The target is a DUF6455 domain-containing protein from Thalassobacter, possibly a single domain of it. The binder is an antibody Fv, with heavy (HC) and light (LC) chains each numbered sequentially.

Target: MALGDPRLHQDLMNRMAEAQGFDLRAEEAKGTLSAGDTSDMLLRCRGCGDVGGCTKALDAGEVPETCNNESRWDALRAISRM

Starting binder: VH: EVQLQESGAELMKPGASVKISCKATGYTYTNPFTEWIKQRPGHSLEWIGEIDVVYGNTYYNEKVKGKVTFTADASSNTAYMQLSSLTSEDSAVYYCARFIYGKEYWGQGTTLTVSS VL: DIELTQSPATLSVTPGDSVSLSCRASQSVSDSLHWYQQKSHESPRLLIKYADILASGIPSRFSGSGSGTDFTLSINSVETEDFGVYFCQQSDSESVTFGGGTKLDIK

Predicted structure:
Amino acid sequence: MALGDPRLHQDLMNRMAEAQGFDLRAEEAKGTLSAGDTSDMLLRCRGCGDVGGCTKALDAGEVPETCNNESRWDALRAISRM
Amino acid sequence: EVQLQESGAELMKPGASVKISCKATGYTYTNPFTEWIKQRPGHSLEWIGEIDVVYGNTYYNEKVKGKVTFTADASSNTAYMQLSSLTSEDSAVYYCARFIYGKEYWGQGTTLTVSS
Amino acid sequence: DIELTQSPATLSVTPGDSVSLSCRASQSVSDSLHWYQQKSHESPRLLIKYADILASGIPSRFSGSGSGTDFTLSINSVETEDFGVYFCQQSDSESVTFGGGTKLDIK
Repeated sequence: MALGDPRLHQDLMNRMAEAQGFDLRAEEAKGTLSAGDTSDMLLRCRGCGDVGGCTKALDAGEVPETCNNESRWDALRAISRM
Repeated sequence: EVQLQESGAELMKPGASVKISCKATGYTYTNPFTEWIKQRPGHSLEWIGEIDVVYGNTYYNEKVKGKVTFTADASSNTAYMQLSSLTSEDSAVYYCARFIYGKEYWGQGTTLTVSS
Repeated sequence: DIELTQSPATLSVTPGDSVSLSCRASQSVSDSLHWYQQKSHESPRLLIKYADILASGIPSRFSGSGSGTDFTLSINSVETEDFGVYFCQQSDSESVTFGGGTKLDIK
């Protein structure tokens, strides 16, 4: 299966972070995300089976119910609660 | 500010090979994918493929299989595209592009002329 | 591959006219349709993303509409800086494809 458009998926990842109160650029600066982490996240996002559902949820100001990067979002939420 | 600088124009003979570079500057955090796009004179844009500059993973348009090879140097944030066995059909402007933090950055284009 | 058919191939107008450019996909691309402008001797520039979202820094006289297979780029009151070629691009399929372009010329 071909991967999704990286331009689209970088945008979706940024919007997904914003919807959950994260700024990916800030997480990178703090060291809670590495360049390798971002590459892995983007590759997982590009393999998403429901881009349309994700896009529509984010357009409505909602967080999608499922995401290939859920474990990464969980990790960032856990760090932010410390 | 992010800038993409491509290597200079190339004049090549049929059958030769050429390597075009795309260096990203002004970016301290790597969006890993550099896209390559071809545009022949008077034609539309054609996606060639992409490379993950961090891990070196490559993805090619099936139409360019065997023609194009991507490599990268993560330390200099530079992507390379090699075109082999050049023909007149390879004469085009070649763009690199990156999508960083909701913005789209394009190189200035590298003009390749293959003359018989 | 999803084919994108743009029409008309060329559109000649006087500054101040309002125009609509068409892009039709061979199969549904949902909302994953984007519009680019390319002026003479310049790199492409993203105008509209996801059918109807204006890209950063793009004048509000540009707008996009459509979903599925039929998409329109509208320019309200064309300015002299708008002449050039306009491409649609889909990102829904297994590979990225572009339309053949519509050239917007001064009449």

The site is mostly helical. Target R7 and D11 meet both antibody chains, while S39, L42 and R46 face the first two heavy-chain loops. Residues without a chain prefix belong to the target. All structures and binding outcomes here come from prediction rather than experiment. Each variant is built on, and compared with, the best design so far, called the reference.

## Variant 1: LC K49H

LC K49H is predicted to improve binding and becomes the reference. The framework lysine forms a salt bridge with D11, whereas histidine only grazes it. However, HC T30 gains contact with T38, and HC Y101 with Q10 and N14, so the benefit may come from better seating of the heavy chain.

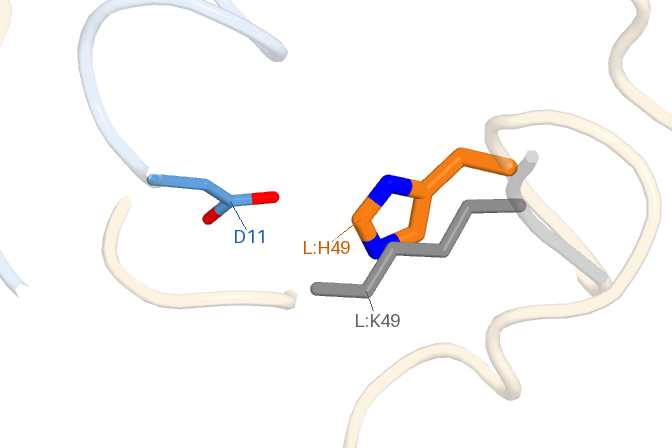
LC K49H near D11, with the old binder superposed on the new pose (old side chain gray, new orange, target blue). Only one of the repeated predictions is pictured each time, with dashes for its possible hydrogen bonds; only those that persist from model to model count as bonds in the text.

## Variant 2: HC E35P, Y55Q

Combining HC E35P and Y55Q leaves predicted affinity about level, and the reference stays. The binder adopts a different pose, with HC P35 against R7. HC Q55 merely brushes A35 and S39, giving up tyrosine's hydrogen bonds to D40 and the G36 backbone.

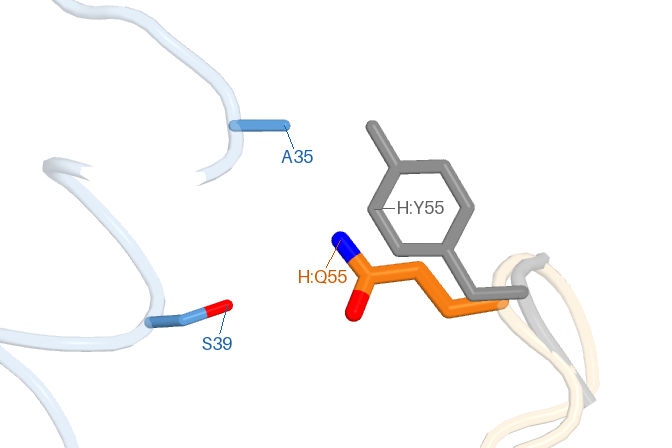
HC Y55Q near A35 and S39, with the old binder superposed on the new pose.

## Variant 3: HC Y101R, LC S91W

HC Y101R with LC S91W underperforms in silico and is dropped. No reliable pose emerges. In the reference, HC Y101 lies against N14 and R25, and LC S91 hydrogen-bonds to D5. Arginine might repel R25, or tryptophan might crowd D5.

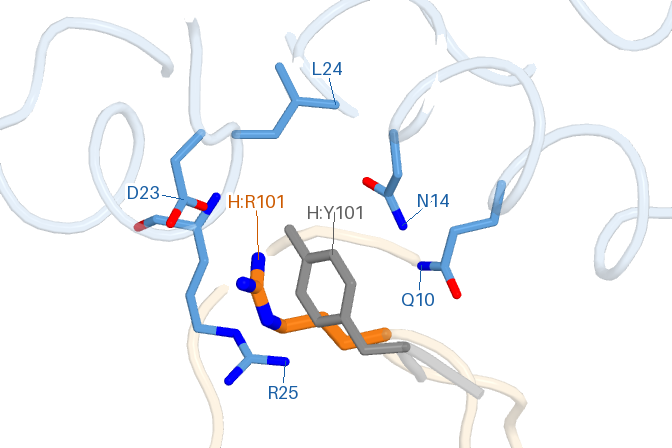
HC Y101R superposed on the reference pose, with Q10, N14, D23, L24 and R25.

## Variant 4: HC T30P, N31P

HC T30P and N31P together are expected to reduce affinity sharply and are discarded. The original residues touch T38 and L42, and the HC T30 backbone hydrogen-bonds to Q10. The variant cannot be placed reliably, perhaps because consecutive prolines restrict CDR-H1 and remove its backbone donors at these positions.

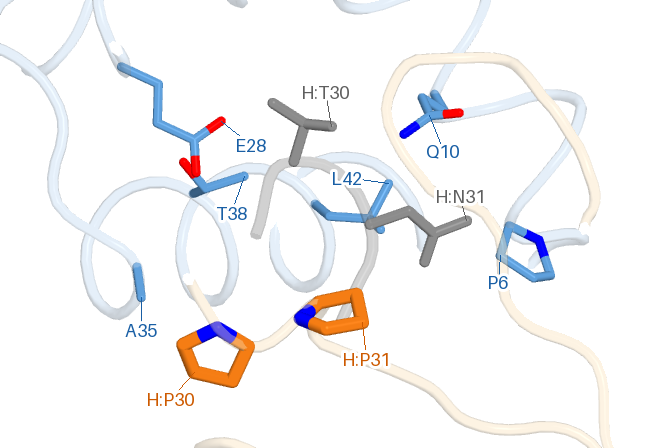
HC T30P and N31P superposed on the reference pose, with P6, Q10, E28, A35, T38 and L42.

## Variant 5: HC T30W, LC H34D

HC T30W plus LC H34D is predicted to be tolerated, without displacing the reference. Tryptophan extends the contact at T38 to M13 and L24. Aspartate turns a simple contact with R7 into a salt bridge but sits near the equally negative D5. With hydrogen bonds to R25 and D5 lost elsewhere, gains and costs may cancel.

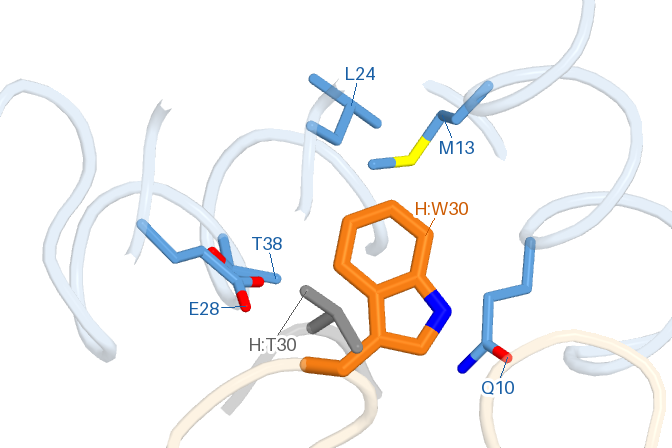
HC T30W with Q10, M13, L24, E28 and T38.

## Variant 6: HC Y101E, LC S93A

With HC Y101E and LC S93A, predicted affinity decreases greatly, so neither is kept. The pose becomes uncertain. LC S93 has no stable target contact in the reference, making the loss of the ring against N14 and R25 the likelier cause.

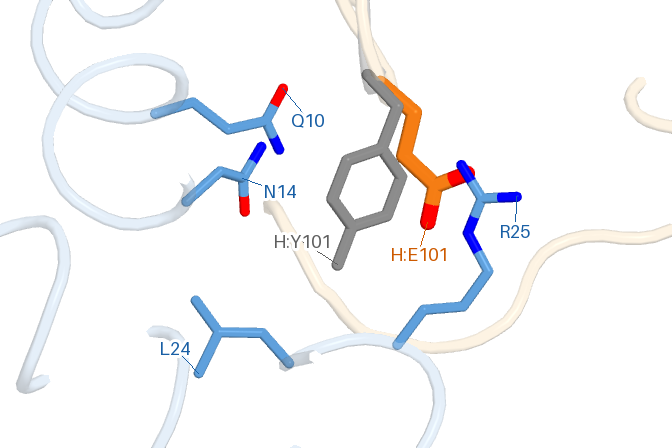
HC Y101E superposed on the reference pose, with Q10, N14, L24 and R25.

## Variant 7: LC S91L, S93D

The pair LC S91L and S93D is predicted to be very damaging and is set aside. No dependable pose is found. Leucine cannot reproduce serine's hydrogen bond to D5, and aspartate adds negative charge to the loop facing that acid. Either could matter.

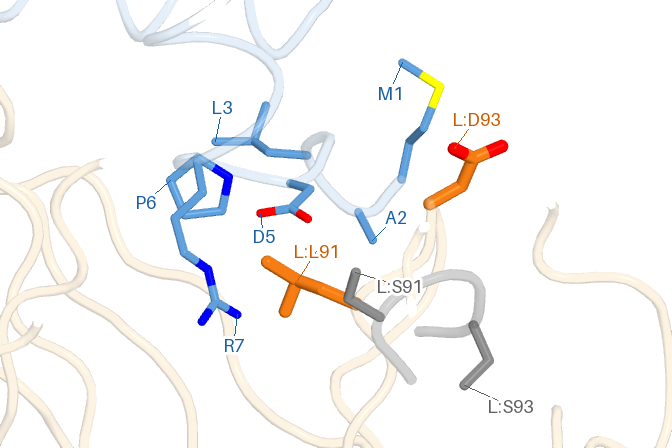
LC S91L and S93D with M1, A2, L3, D5, P6 and R7.

## Variant 8: HC P32G, LC Y50D

HC P32G with LC Y50D performs much like the reference in silico and is not adopted. Glycine loses proline's contact with S39. Aspartate still touches L8 but replaces a hydrogen bond to D5 with a nearby like charge. Neither original side chain appears essential.

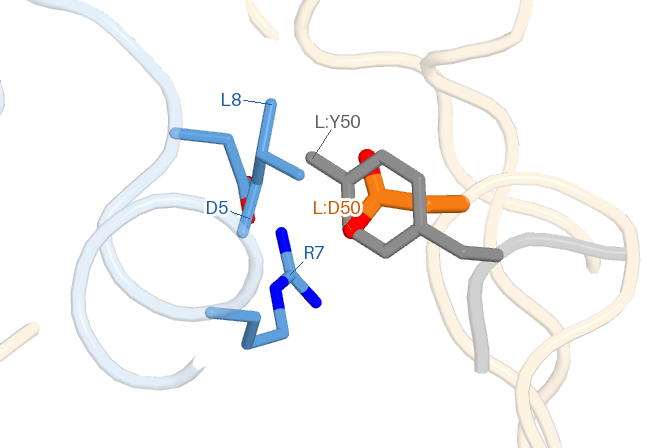
LC Y50D with D5, R7 and L8.

## Variant 9: HC Y55K, LC Y50S

HC Y55K and LC Y50S are together expected to enhance affinity greatly, giving a new reference. Lysine stays against G36 and S39 and converts the hydrogen bond with D40 into a salt bridge. The smaller serine withdraws from D5 and scarcely reaches L8, while neighboring LC H49 gains contact with R7 and a hydrogen bond to D11. Both charge pairing and extra room may help.

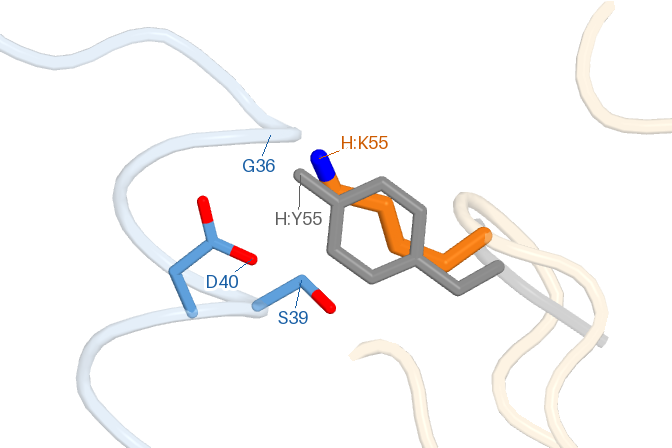
HC Y55K with G36, S39 and D40.

## Variant 10: HC P32S, F99Y

Predicted affinity increases with HC P32S and F99Y, and both are carried forward. Serine gives up the contact with S39. Tyrosine keeps the ring against R7 and D11, also reaches Q10, and hydrogen-bonds to D11. Its added hydroxyl is a plausible source of the gain, though this substitution is not isolated.

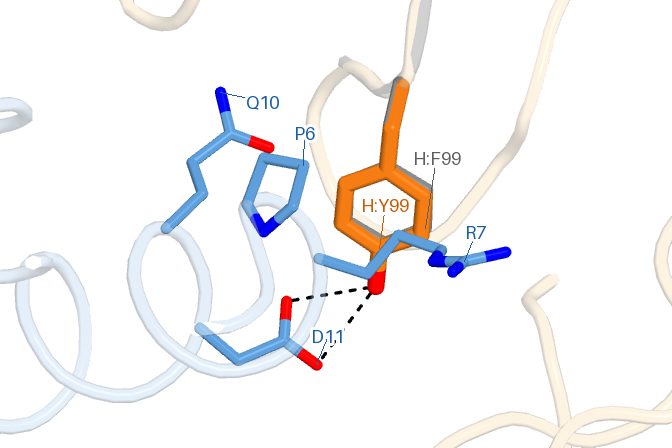
HC F99Y with P6, R7, Q10 and D11.

## Variant 11: HC T30N, Y99L

HC T30N with Y99L is predicted to impair binding severely, so the reference stands. Asparagine gains a hydrogen bond to Q10, and leucine still touches R7 and Q10. Yet both HC 99 and LC H49 lose their hydrogen bonds to D11, which new bonds to Q10 and E28 apparently cannot replace.

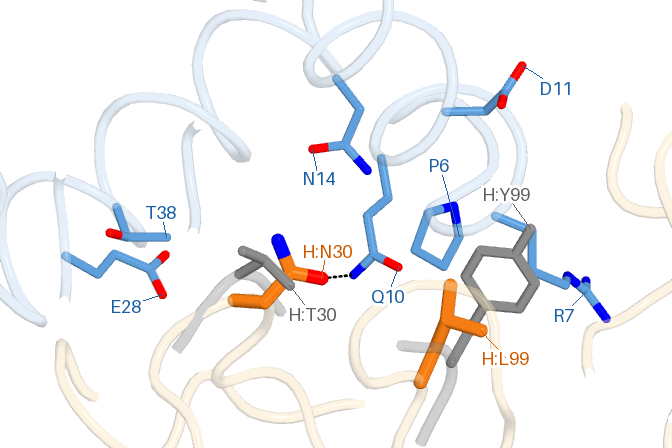
HC Y99L and T30N with P6, R7, Q10, D11, N14, E28 and T38.

## Variant 12: HC K55Y, Y99F

HC K55Y and Y99F, which restore starting residues, underperform by a wide margin in silico and are not kept. Tyrosine still lies along G36, S39 and D40 but cannot form a salt bridge. Phenylalanine stays against R7 and Q10 but loses D11. This suggests that at least one of these interactions with target acids matters.

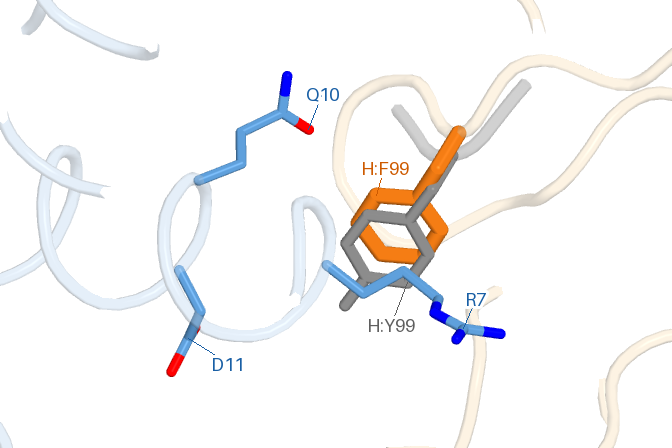
HC Y99F with R7, Q10 and D11.

## Variant 13: LC V96S

LC V96S is predicted to be neutral, and valine is retained. Neither side chain makes lasting contact with the target, and added contacts elsewhere with S39 and D5 bring no clear benefit.

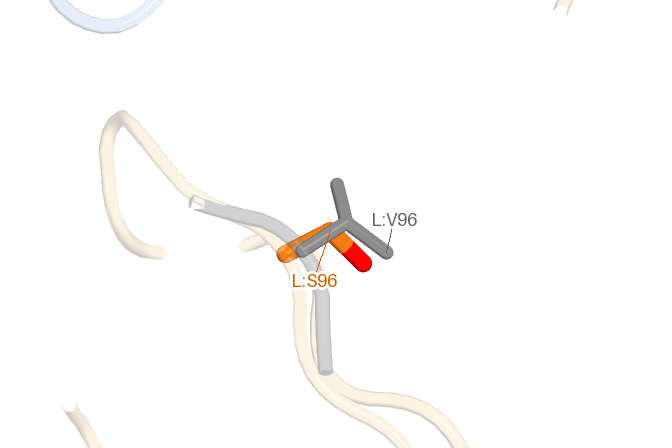
LC V96S, with no target residue close enough to draw.

## Variant 14: HC N31I

HC N31I makes little difference to predicted affinity and is left behind. The side chain trades L42 for Q10, while HC F33 moves from L42 to P6. Contacts seem to be redistributed rather than improved.

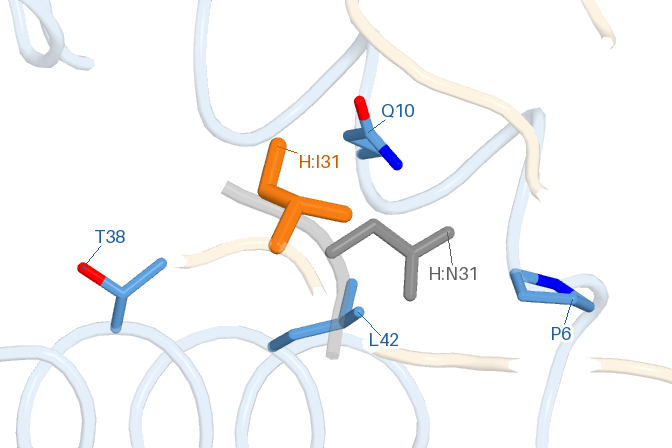
HC N31I with P6, Q10, T38 and L42.

## Variant 15: HC F33L, N57F

HC F33L with N57F outperforms the reference in silico and replaces it. Leucine rests against P6, where the old ring met L42. The new phenylalanine covers L43, which asparagine hardly reaches. This hydrophobic contact may outweigh the loss of the salt bridge between HC E104 and R7.

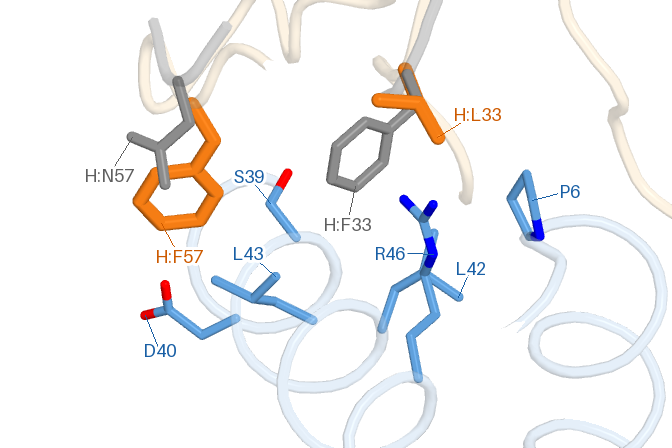
HC F33L and N57F with P6, S39, D40, L42, L43 and R46.

## Variant 16: HC T30Q, Y101E

HC T30Q plus Y101E is expected to reduce affinity steeply and is discarded. The pose shifts, and glutamine leaves R25 and E28 for N14 and D23. Glutamate loses the ring's contacts with N14 and R25 and approaches the negative E18. Across the site, the salt bridge to R46 and hydrogen bonds to S39 disappear.

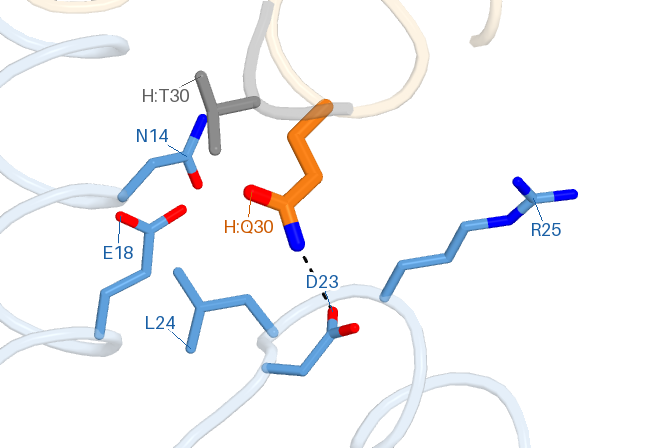
HC T30Q with N14, E18, D23, L24 and R25, with the old binder superposed on the new pose.

## What the target wants

Variant 15 is the best overall, with a confidently modelled interface and far better predicted binding than the start. It carries HC P32S, F33L, Y55K, N57F and F99Y, plus LC K49H and Y50S.

Final binder: VH: EVQLQESGAELMKPGASVKISCKATGYTYTNSLTEWIKQRPGHSLEWIGEIDVVKGFTYYNEKVKGKVTFTADASSNTAYMQLSSLTSEDSAVYYCARYIYGKEYWGQGTTLTVSS VL: DIELTQSPATLSVTPGDSVSLSCRASQSVSDSLHWYQQKSHESPRLLIHSADILASGIPSRFSGSGSGTDFTLSINSVETEDFGVYFCQQSDSESVTFGGGTKLDIK

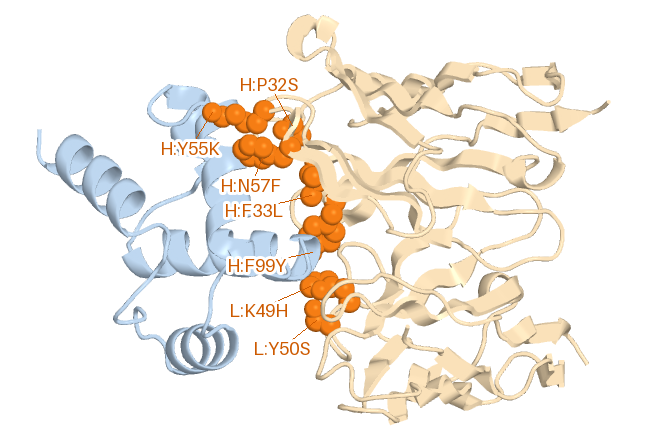
The final complex, with the target pale blue, the binder pale orange and substituted side chains as orange spheres.

The predictions favor suitable partners for the target's acids: lysine at HC 55 for D40, tyrosine at HC 99 and histidine at LC 49 for D11, and serine at LC 91 for D5. R7 takes hydrogen bonds from polar LC H34, Y36 and Q89. On the other side, acidic HC E50 pairs with R46, and HC S32 and D52 hydrogen-bond to S39.

Packing surfaces complete the site, with HC Y101 against N14 and R25, HC L33 against P6, and HC F57 against L43. LC 50 can be small.

The predictions argue against charged residues at HC 101, bulky ones at LC 91, consecutive prolines at HC 30 and 31, and giving up the bonds to D11 and D40. Each warning rests on paired substitutions, so the contribution of any single position remains an inference.